User: The target is a DUF370 domain-containing protein from Acidaminococcus.

Target sequence: MYLHVGNNYVVRCDEIIGIFDIRNKRTNIYRFFLKPRLGTDQVIDLTGDFPAASCVVTRDKIILSGISSRTLRKR

Starting antibody Fv: VH: QVQLVQSGAEVKKPGASVKVSCKASGYTSTFAEAHWVRQAPGQGLEWMGRIKIDNGDTKYAPRLQDRVTMTRDTSTSTVYMELSSLRSEDTAVYYCARNEIPRNKRYWGQGTTVTVSS VL: DVVMTQSPLSLPVTLGQPASISCKSSQSYVDDEGRTSLHWFQQRPGQSPRRLIYKDDTRSSGVPDRFSGSGSGTDFTLKISRVEAEDVGVYYCMQVLQSLYTFGQGTRLEIK

Predicted complex (target, then binder):
């Protein structure tokens, strides 16, 4: 089973560790997990020039999506 | 990597049109956006618009939307910007820039000088 | 229409000293998330622009870590911790709002 995360990108649901809201840059997930990894090969940024709403963490990649974590969790 | 090469300098009279090309070479993707940005002599940067490579969708700066047209030819990896009804204030260097998604890398062309004089 | 105002417009700096450039947006993008996207560009004399910082605070590949971006809402700052000779040029902020892109008027950085 696959989750659509934007720009025709899909992720296997069994590889997903978590789906996180990253709109608030003061959160621990943003400050201590995501921010140090921004701009590295671990991060696949589907948002282009626009703000990311969520990140989807898998075993080997972090995917930034413009789709909210609330919406992704309903899929 | 991606390299962007723009067409050569143009001299035009008021009322004419100009069409500037921007050819991408190297590894490119259809999930890219091309932007046009111009700079009048001694002035700052002005965003003109962008075109999505995969479907040709455009968004133009409101100030220019009635005179600018952007197109792409995927077979040659080339984007075009055409500006009509030229005026002296359109004298500028015209830059193309390409944003490669999902890696969010941005590349710039060398610029094309367009001079509008009577 | 969004207006991006930079200050200062001219910035003479002594080599090795810090520099700070402010960028203010006339329009606060207010939605449930309160999100904006601000980018910083450098244009060295006679060259095409290059992106330094994207999405407020993320350095582009190859940009030295002496460059940092910060801010939110309508107020944004580019900082250079120690100015070097190669930093001479004009710096532009750019906001992306509702698929429209707006540049600030530029800040000319010079070595005094």
């Amino acid at each position: 089973m696959y989750l659509h995360v934007g720009n025709n990108y899909v992720v296997r649901c069994d590889e997903i560790i978590g789906i996180f809201d990253i709109r608030n840059k003061r959160t621990n997930i943003y400050r201590f997990f995501l921010k140090p990894r921004l701009g590295t090969d671990q991060v696949i940024d589907l948002t282009g020039d626009f703000p990311a709403a969520s990140c989807v963490v898998t075993r080997d990649k972090i995917i930034l999506s413009g789709i909210s974590s609330r919406t992704l969790r309903k899929r | 990597q991606v390299q962007l090469v723009q067409s050569g300098a143009e001299v035009k009279k008021p009322g004419a049109s100009v069409k500037v090309s921007c050819k991408a070479s190297g590894y490119t993707s259809t999930f890219a956006e091309a932007h046009w940005v111009r700079q009048a002599p001694g002035q700052g940067l002005e965003w003109m618009g962008r075109i999505k490579i995969d479907n040709g969708d455009t968004k133009y700066a409101p100030r220019l939307q009635d005179r600018v047209t952007m197109t792409r030819d995927t077979s040659t990896s080339t984007v075009y910007m055409e500006l009509s009804s030229l005026r002296s204030e359109d004298t500028a260097v015209y830059y193309c820039a390409r944003n490669e998604i999902p890696r969010n890398k941005r590349y710039w062309g060398q610029g094309t000088t367009v001079t509008v004089s009577s | 229409d969004v207006v991006m105002t930079q200050s200062p417009l001219s910035l003479p700096v002594t080599l090795g000293q810090p520099a700070s450039i402010s960028c203010k947006s006339s329009q606060s993008y207010v939605d449930d998330e309160g999100r904006t996207s601000l980018h910083w560009f450098q244009q060295r004399p006679g060259q095409s622009p290059r992106r330094l910082i994207y999405k407020d605070d993320t350095r582009s590949s190859g940009v030295p870590d002496r460059f940092s971006g910060s801010g939110s809402g309508t107020d944004f700052t580019l900082k250079i911790s120690r100015v070097e000779a190669e930093d001479v040029g004009v710096y532009y902020c750019m906001q992306v709002l509702q698929s429209l892109y707006t540049f600030g008027q530029g800040t000319r950085l010079e070595i005094k």

Expert: All the structures and binding effects here come from computation rather than measurement.

User: Numbering sequentially along each chain, with H: for heavy and L: for light, what do H:F31N and L:D56P do together?

Expert: The pair is predicted to weaken binding, so the start remains the running best. Beforehand, H:Phe31 in CDR-H1 only grazes target Asn7, while L:Asp56 in CDR-L2 forms a salt bridge with target Lys25. The variant has no reliably modelled position on the target. Proline cannot keep that bridge and may distort the loop, but either swap could be responsible.

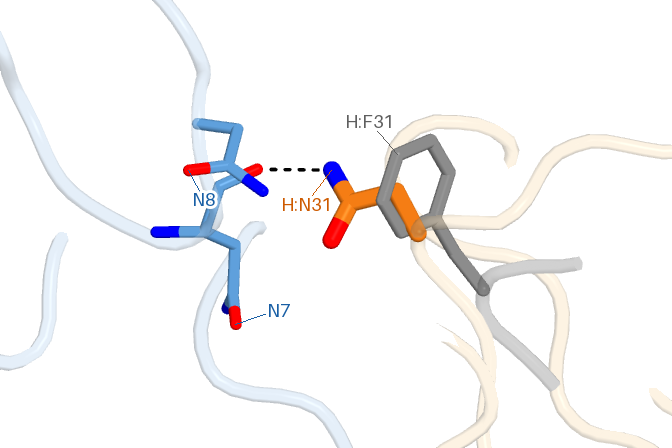
H:F31N is shown with the old side chain in gray, the new one in orange, and target Asn7 and Asn8 in blue. Here and below, any dashes link polar atoms that lie close in one sampled model; some don't hold up in repeat predictions, and the text doesn't count them.

User: What about L:E33Y with L:R35V?

Expert: These CDR-L1 swaps are predicted to be tolerated, but bring no gain and are not kept. L:Glu33 rests against target Arg23, and tyrosine reaches target Asn24 as well. Valine, like L:Arg35, lies against target Arg23 and Pro51. Packing may matter more here than the original charges.

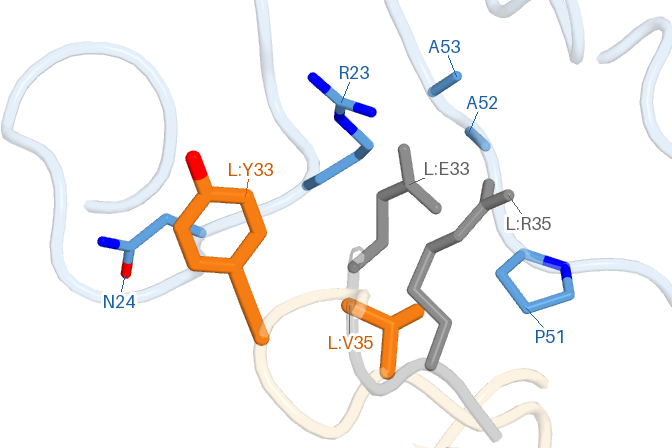
L:E33Y and L:R35V are shown with target Arg23, Asn24 and Pro51 to Ala53.

User: How does L:L97T fare?

Expert: Predicted binding is about the same, and the running best stands. Neither leucine nor threonine at this CDR-L3 position keeps a consistent contact with the target. Elsewhere, L:Arg35 gains a hydrogen bond to the backbone of target Ala52, without evident benefit.

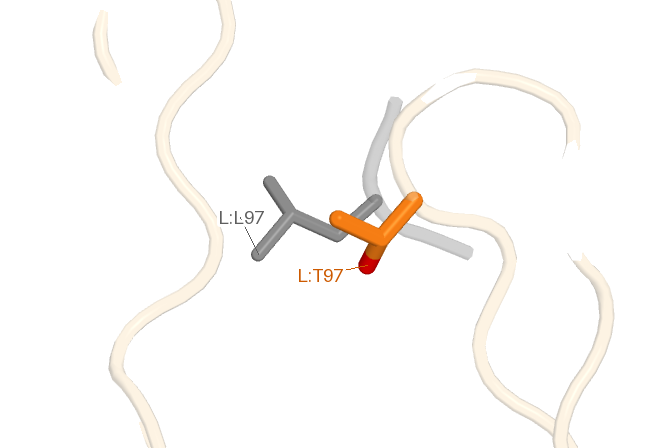
L:L97T is shown with no target residue near enough to draw.

User: And L:R35K?

Expert: It is predicted to be tolerated, though it is not carried forward. L:Arg35 leans on target Arg23 and Pro51, whereas lysine keeps the charge but only brushes Pro51. Along with the valine variant, this suggests that neither arginine nor its full packing is essential here.

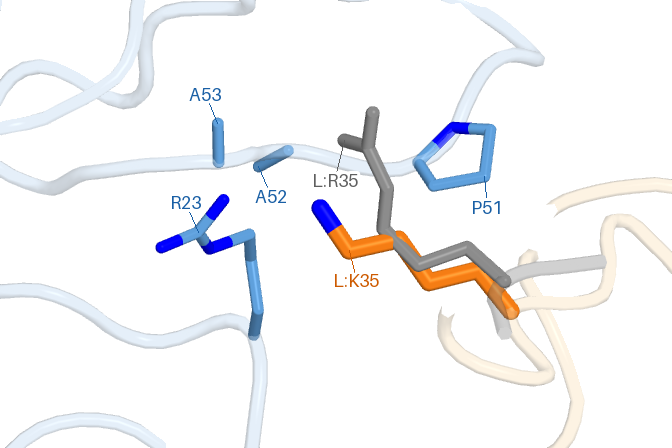
L:R35K is shown with target Arg23, Pro51, Ala52 and Ala53.

User: What happens with H:P102N in CDR-H3?

Expert: By the model, it is about as likely to bind, so proline stays. H:Pro102 sits against target Ile44, and its backbone hydrogen-bonds to that of target Asp45. Asparagine instead hydrogen-bonds to target Asn7 and meets target Leu46, while H:Phe31 settles against target Asn8. The new contacts may roughly offset those lost.

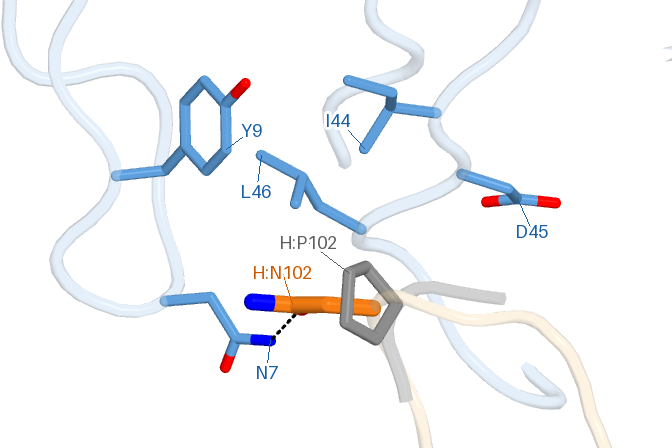
H:P102N is shown with target Asn7, Tyr9 and Ile44 to Leu46.

User: What about H:P102W with L:T58F?

Expert: This variant is predicted to bind worse and is dropped. Tryptophan lies against target Asn8 and Tyr9, giving up proline's contact with target Ile44 and its backbone bond to target Asp45. H:Ile101 also loses touch with target Gly48. In CDR-L2, phenylalanine keeps the contact of L:Thr58 with target Leu38 and adds target Tyr30. The bulky tryptophan may displace CDR-H3, although the trial does not separate the swaps.

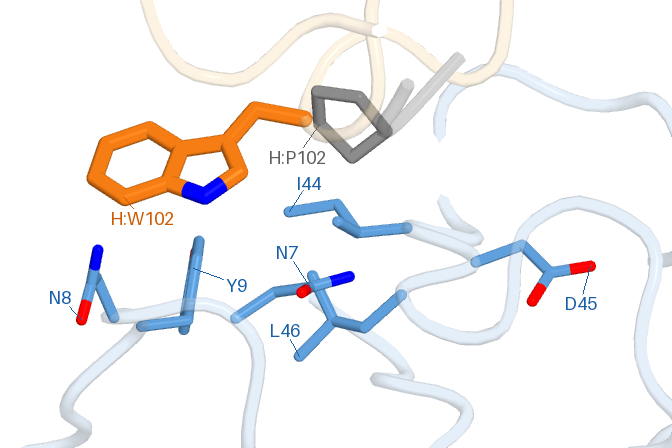
H:P102W is shown with target Asn7 to Tyr9 and Ile44 to Leu46.

User: And H:P102I with L:D56W?

Expert: The combination is predicted to be damaging, leaving the running best unchanged. No dependable complex emerges, so the fate of the H:Pro102 contacts with target Ile44 and Asp45 is unknown. Tryptophan cannot reproduce the salt bridge from L:Asp56 to target Lys25. As with the L:D56P variant, the lost charge is a plausible cause, but neither trial isolates it.

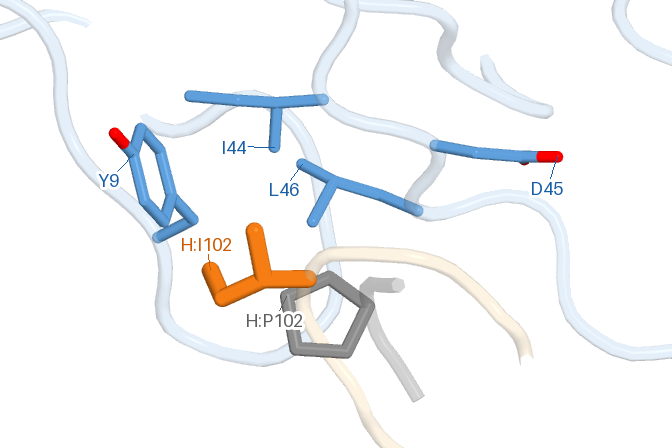
H:P102I is shown with target Tyr9, Ile44, Asp45 and Leu46.

User: What do L:S37F and L:D57M do?

Expert: They make the design less likely to bind, by the model, and are not kept. L:Ser37 in CDR-L1 hydrogen-bonds to the backbone of target Asp49 and nestles against target Pro51, while L:Asp57 in CDR-L2 forms a salt bridge with target Lys35. The variant's placement is too uncertain to assign contacts. Phenylalanine lacks the hydroxyl and may crowd the target loop, and methionine lacks the charge. Either could explain the result.

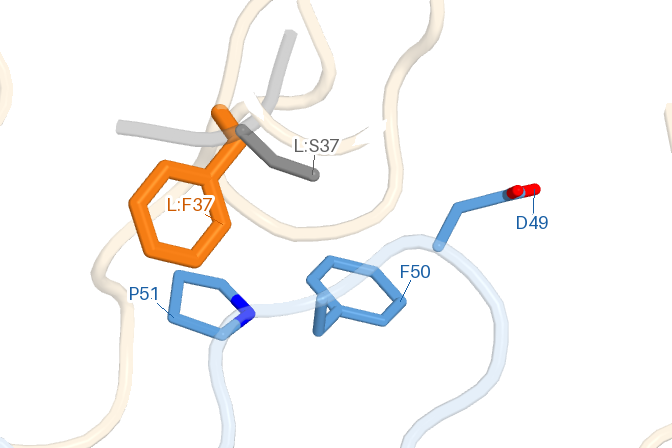
L:S37F is shown with target Asp49, Phe50 and Pro51.

User: How about L:D57E with L:Y101R?

Expert: These are predicted to be tolerated, without displacing the running best. Glutamate preserves the salt bridge to target Lys35, packs against it and hydrogen-bonds to target Tyr30. In CDR-L3, L:Tyr101 touches and hydrogen-bonds to target Asp49, whereas arginine only skims target Asp49 and Phe50. Meanwhile, L:Arg51 gains a salt bridge to Asp49, and the like-charged H:Glu33 is no longer close to it. Gains and losses may cancel.

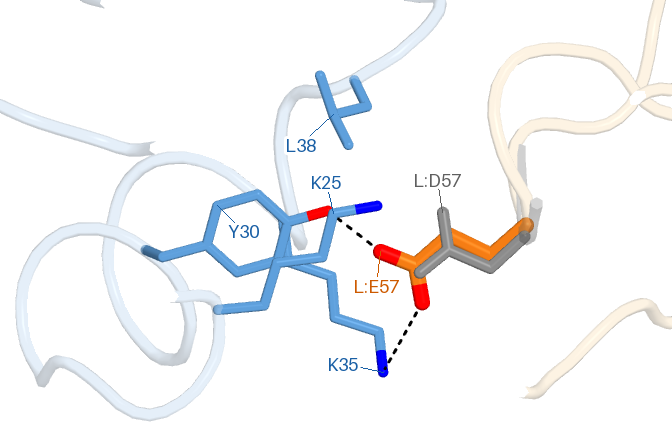
L:D57E is shown with target Lys25, Tyr30, Lys35 and Leu38.

User: What does L:Q98P do?

Expert: It is predicted to strengthen binding, and this variant becomes the running best. L:Gln98 in CDR-L3 has no lasting target contact, and proline only just reaches target Phe50. However, L:Val96 now packs against target Asp49, and L:Arg35 hydrogen-bonds to the backbone of target Ala52. Proline restricts the backbone and may hold CDR-L3 in a useful shape. The Ala52 bond alone is an unlikely explanation, since it also appears with L:L97T.

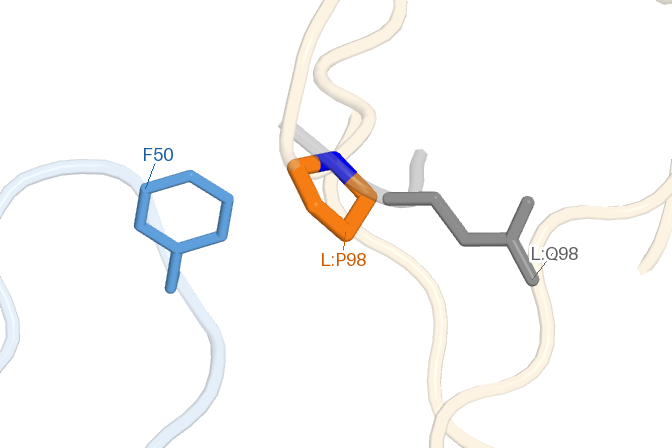
L:Q98P is shown with target Phe50.

User: On that background, what about H:P102G with L:D31Y?

Expert: The pair is predicted to be advantageous, and both swaps join the running best. Glycine keeps proline's backbone hydrogen bond to target Asp45. In CDR-L1, L:Asp31 hardly reaches target Pro51, whereas tyrosine lies against both target Phe50 and Pro51. An aromatic ring suits that nonpolar patch, and glycine may let CDR-H3 relax, but neither swap can be credited alone. H:Ile101 loses its contact with target Gly48, which therefore seems dispensable here.

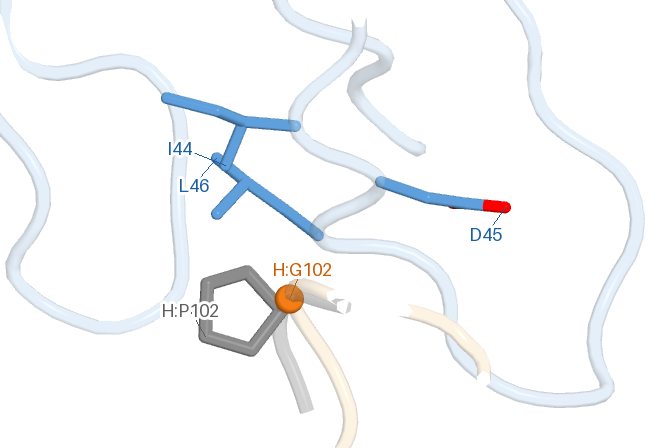
H:P102G is shown with target Ile44, Asp45 and Leu46.

User: What happens with H:N99L?

Expert: The design is predicted to bind better and takes over as the running best. H:Asn99 in CDR-H3 hydrogen-bonds to target Asp49, and leucine exchanges that bond for packing against target Gly48. Glycine leaves its backbone accessible, so covering it with a nonpolar side chain may be worth more than a hydrogen bond that competes with water.

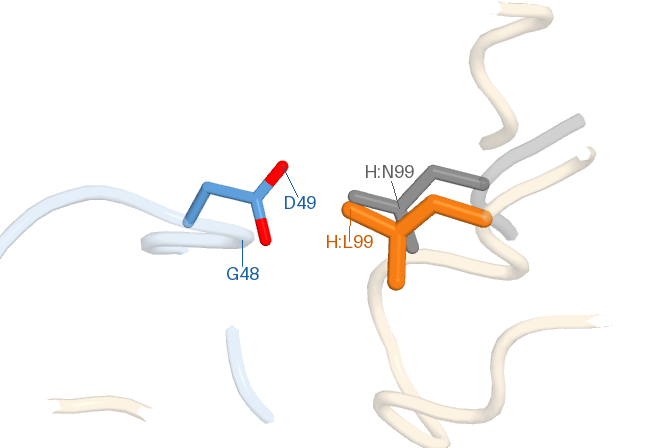
H:N99L is shown with target Gly48 and Asp49.

User: And L:Y101M?

Expert: Predicted binding is little changed, so tyrosine stays. Methionine still lies against target Asp49 but loses tyrosine's hydrogen bond to it. L:His39 gains one to that residue, perhaps compensating. The salt bridge from L:Asp56 to target Lys25 also disappears, suggesting that it is not indispensable in this background.

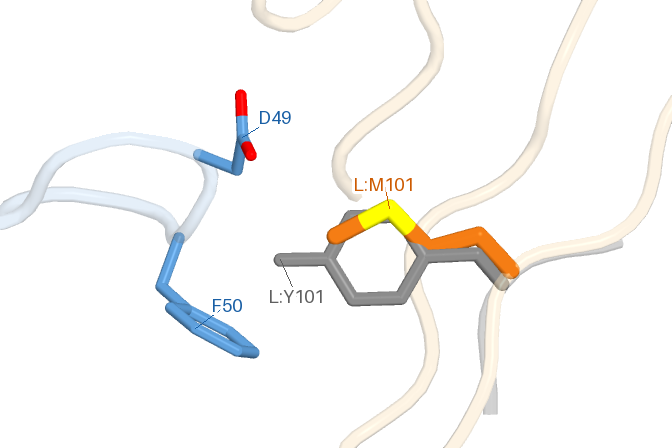
L:Y101M is shown with target Asp49 and Phe50.

User: How does L:T36K fare?

Expert: By the model, it is about as likely to bind, and it is not adopted. Threonine and lysine alike make only glancing contact with target Pro51. Nearby in CDR-L1, L:Asp32 loses its salt bridge to target Arg23, and L:Arg35 loses its packing on Arg23 and its hydrogen bond to the Pro51 backbone. Those contacts may contribute little.

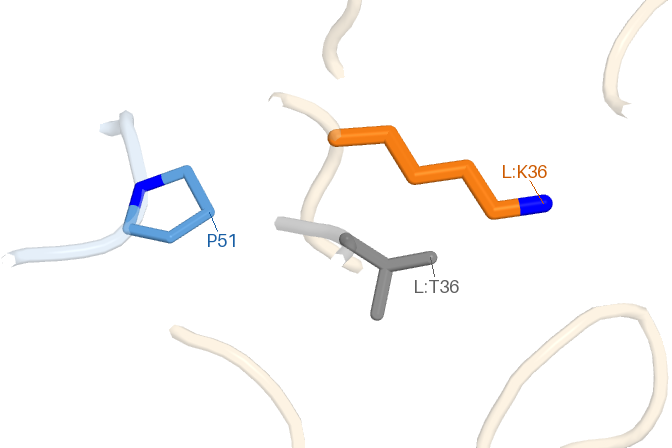
L:T36K is shown with target Pro51.

User: What about L:D56E?

Expert: The swap is predicted to be tolerated, and the running best is unchanged. Glutamate keeps aspartate's salt bridge to target Lys25, so either acid seems to fit. Hydrogen bonds from L:Arg35 to the backbone of target Pro51 and from L:Tyr101 to target Asp49 disappear at no clear cost.

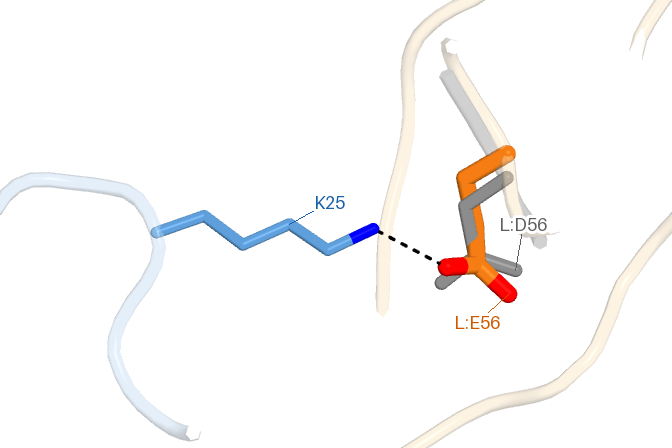
L:D56E is shown with target Lys25.

User: Which design ranks highest overall?

Expert: The variant carrying L:Q98P, H:P102G, L:D31Y and H:N99L. It is predicted to bind far better than the start, and its interface is modelled with confidence.

Its sequence: VH: QVQLVQSGAEVKKPGASVKVSCKASGYTSTFAEAHWVRQAPGQGLEWMGRIKIDNGDTKYAPRLQDRVTMTRDTSTSTVYMELSSLRSEDTAVYYCARLEIGRNKRYWGQGTTVTVSS VL: DVVMTQSPLSLPVTLGQPASISCKSSQSYVYDEGRTSLHWFQQRPGQSPRRLIYKDDTRSSGVPDRFSGSGSGTDFTLKISRVEAEDVGVYYCMQVLPSLYTFGQGTRLEIK

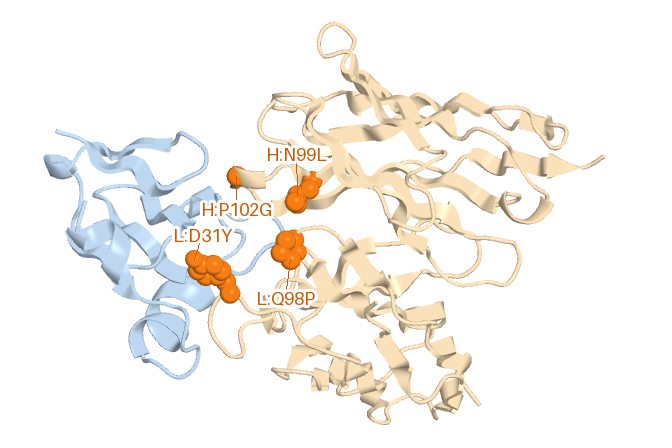
The whole final complex is shown with the target in pale blue, the binder in pale orange and the side chains that differ from the start as orange spheres.

User: What does this target want from a binder?

Expert: The predictions favor a close fit around target Asp45 to Pro51. L:Lys55 and H:Arg106 supply positive charges for target Asp45 and Asp49, respectively, while L:Ser37, L:His39, L:Lys55 and H:Asn104 hydrogen-bond to that stretch's backbone. Of these, only L:Ser37 is varied, so the others' importance is inferred from contacts.

Around this polar core, they favor leucine at H:99 against target Gly48, proline at L:98, and glycine at H:102 together with tyrosine at L:31, although that tyrosine's packing is not evident in the final complex. Acidic side chains at L:56 and L:57 complement target Lys25 and Lys35. There is more latitude at L:33, L:35, L:36, L:97 and L:101.

The predictions disfavor variants with bulky nonpolar residues at H:102 or L:37, or nonpolar replacements for the CDR-L2 acids. Each of those cautions rests on paired swaps, so the cost of any single one remains uncertain.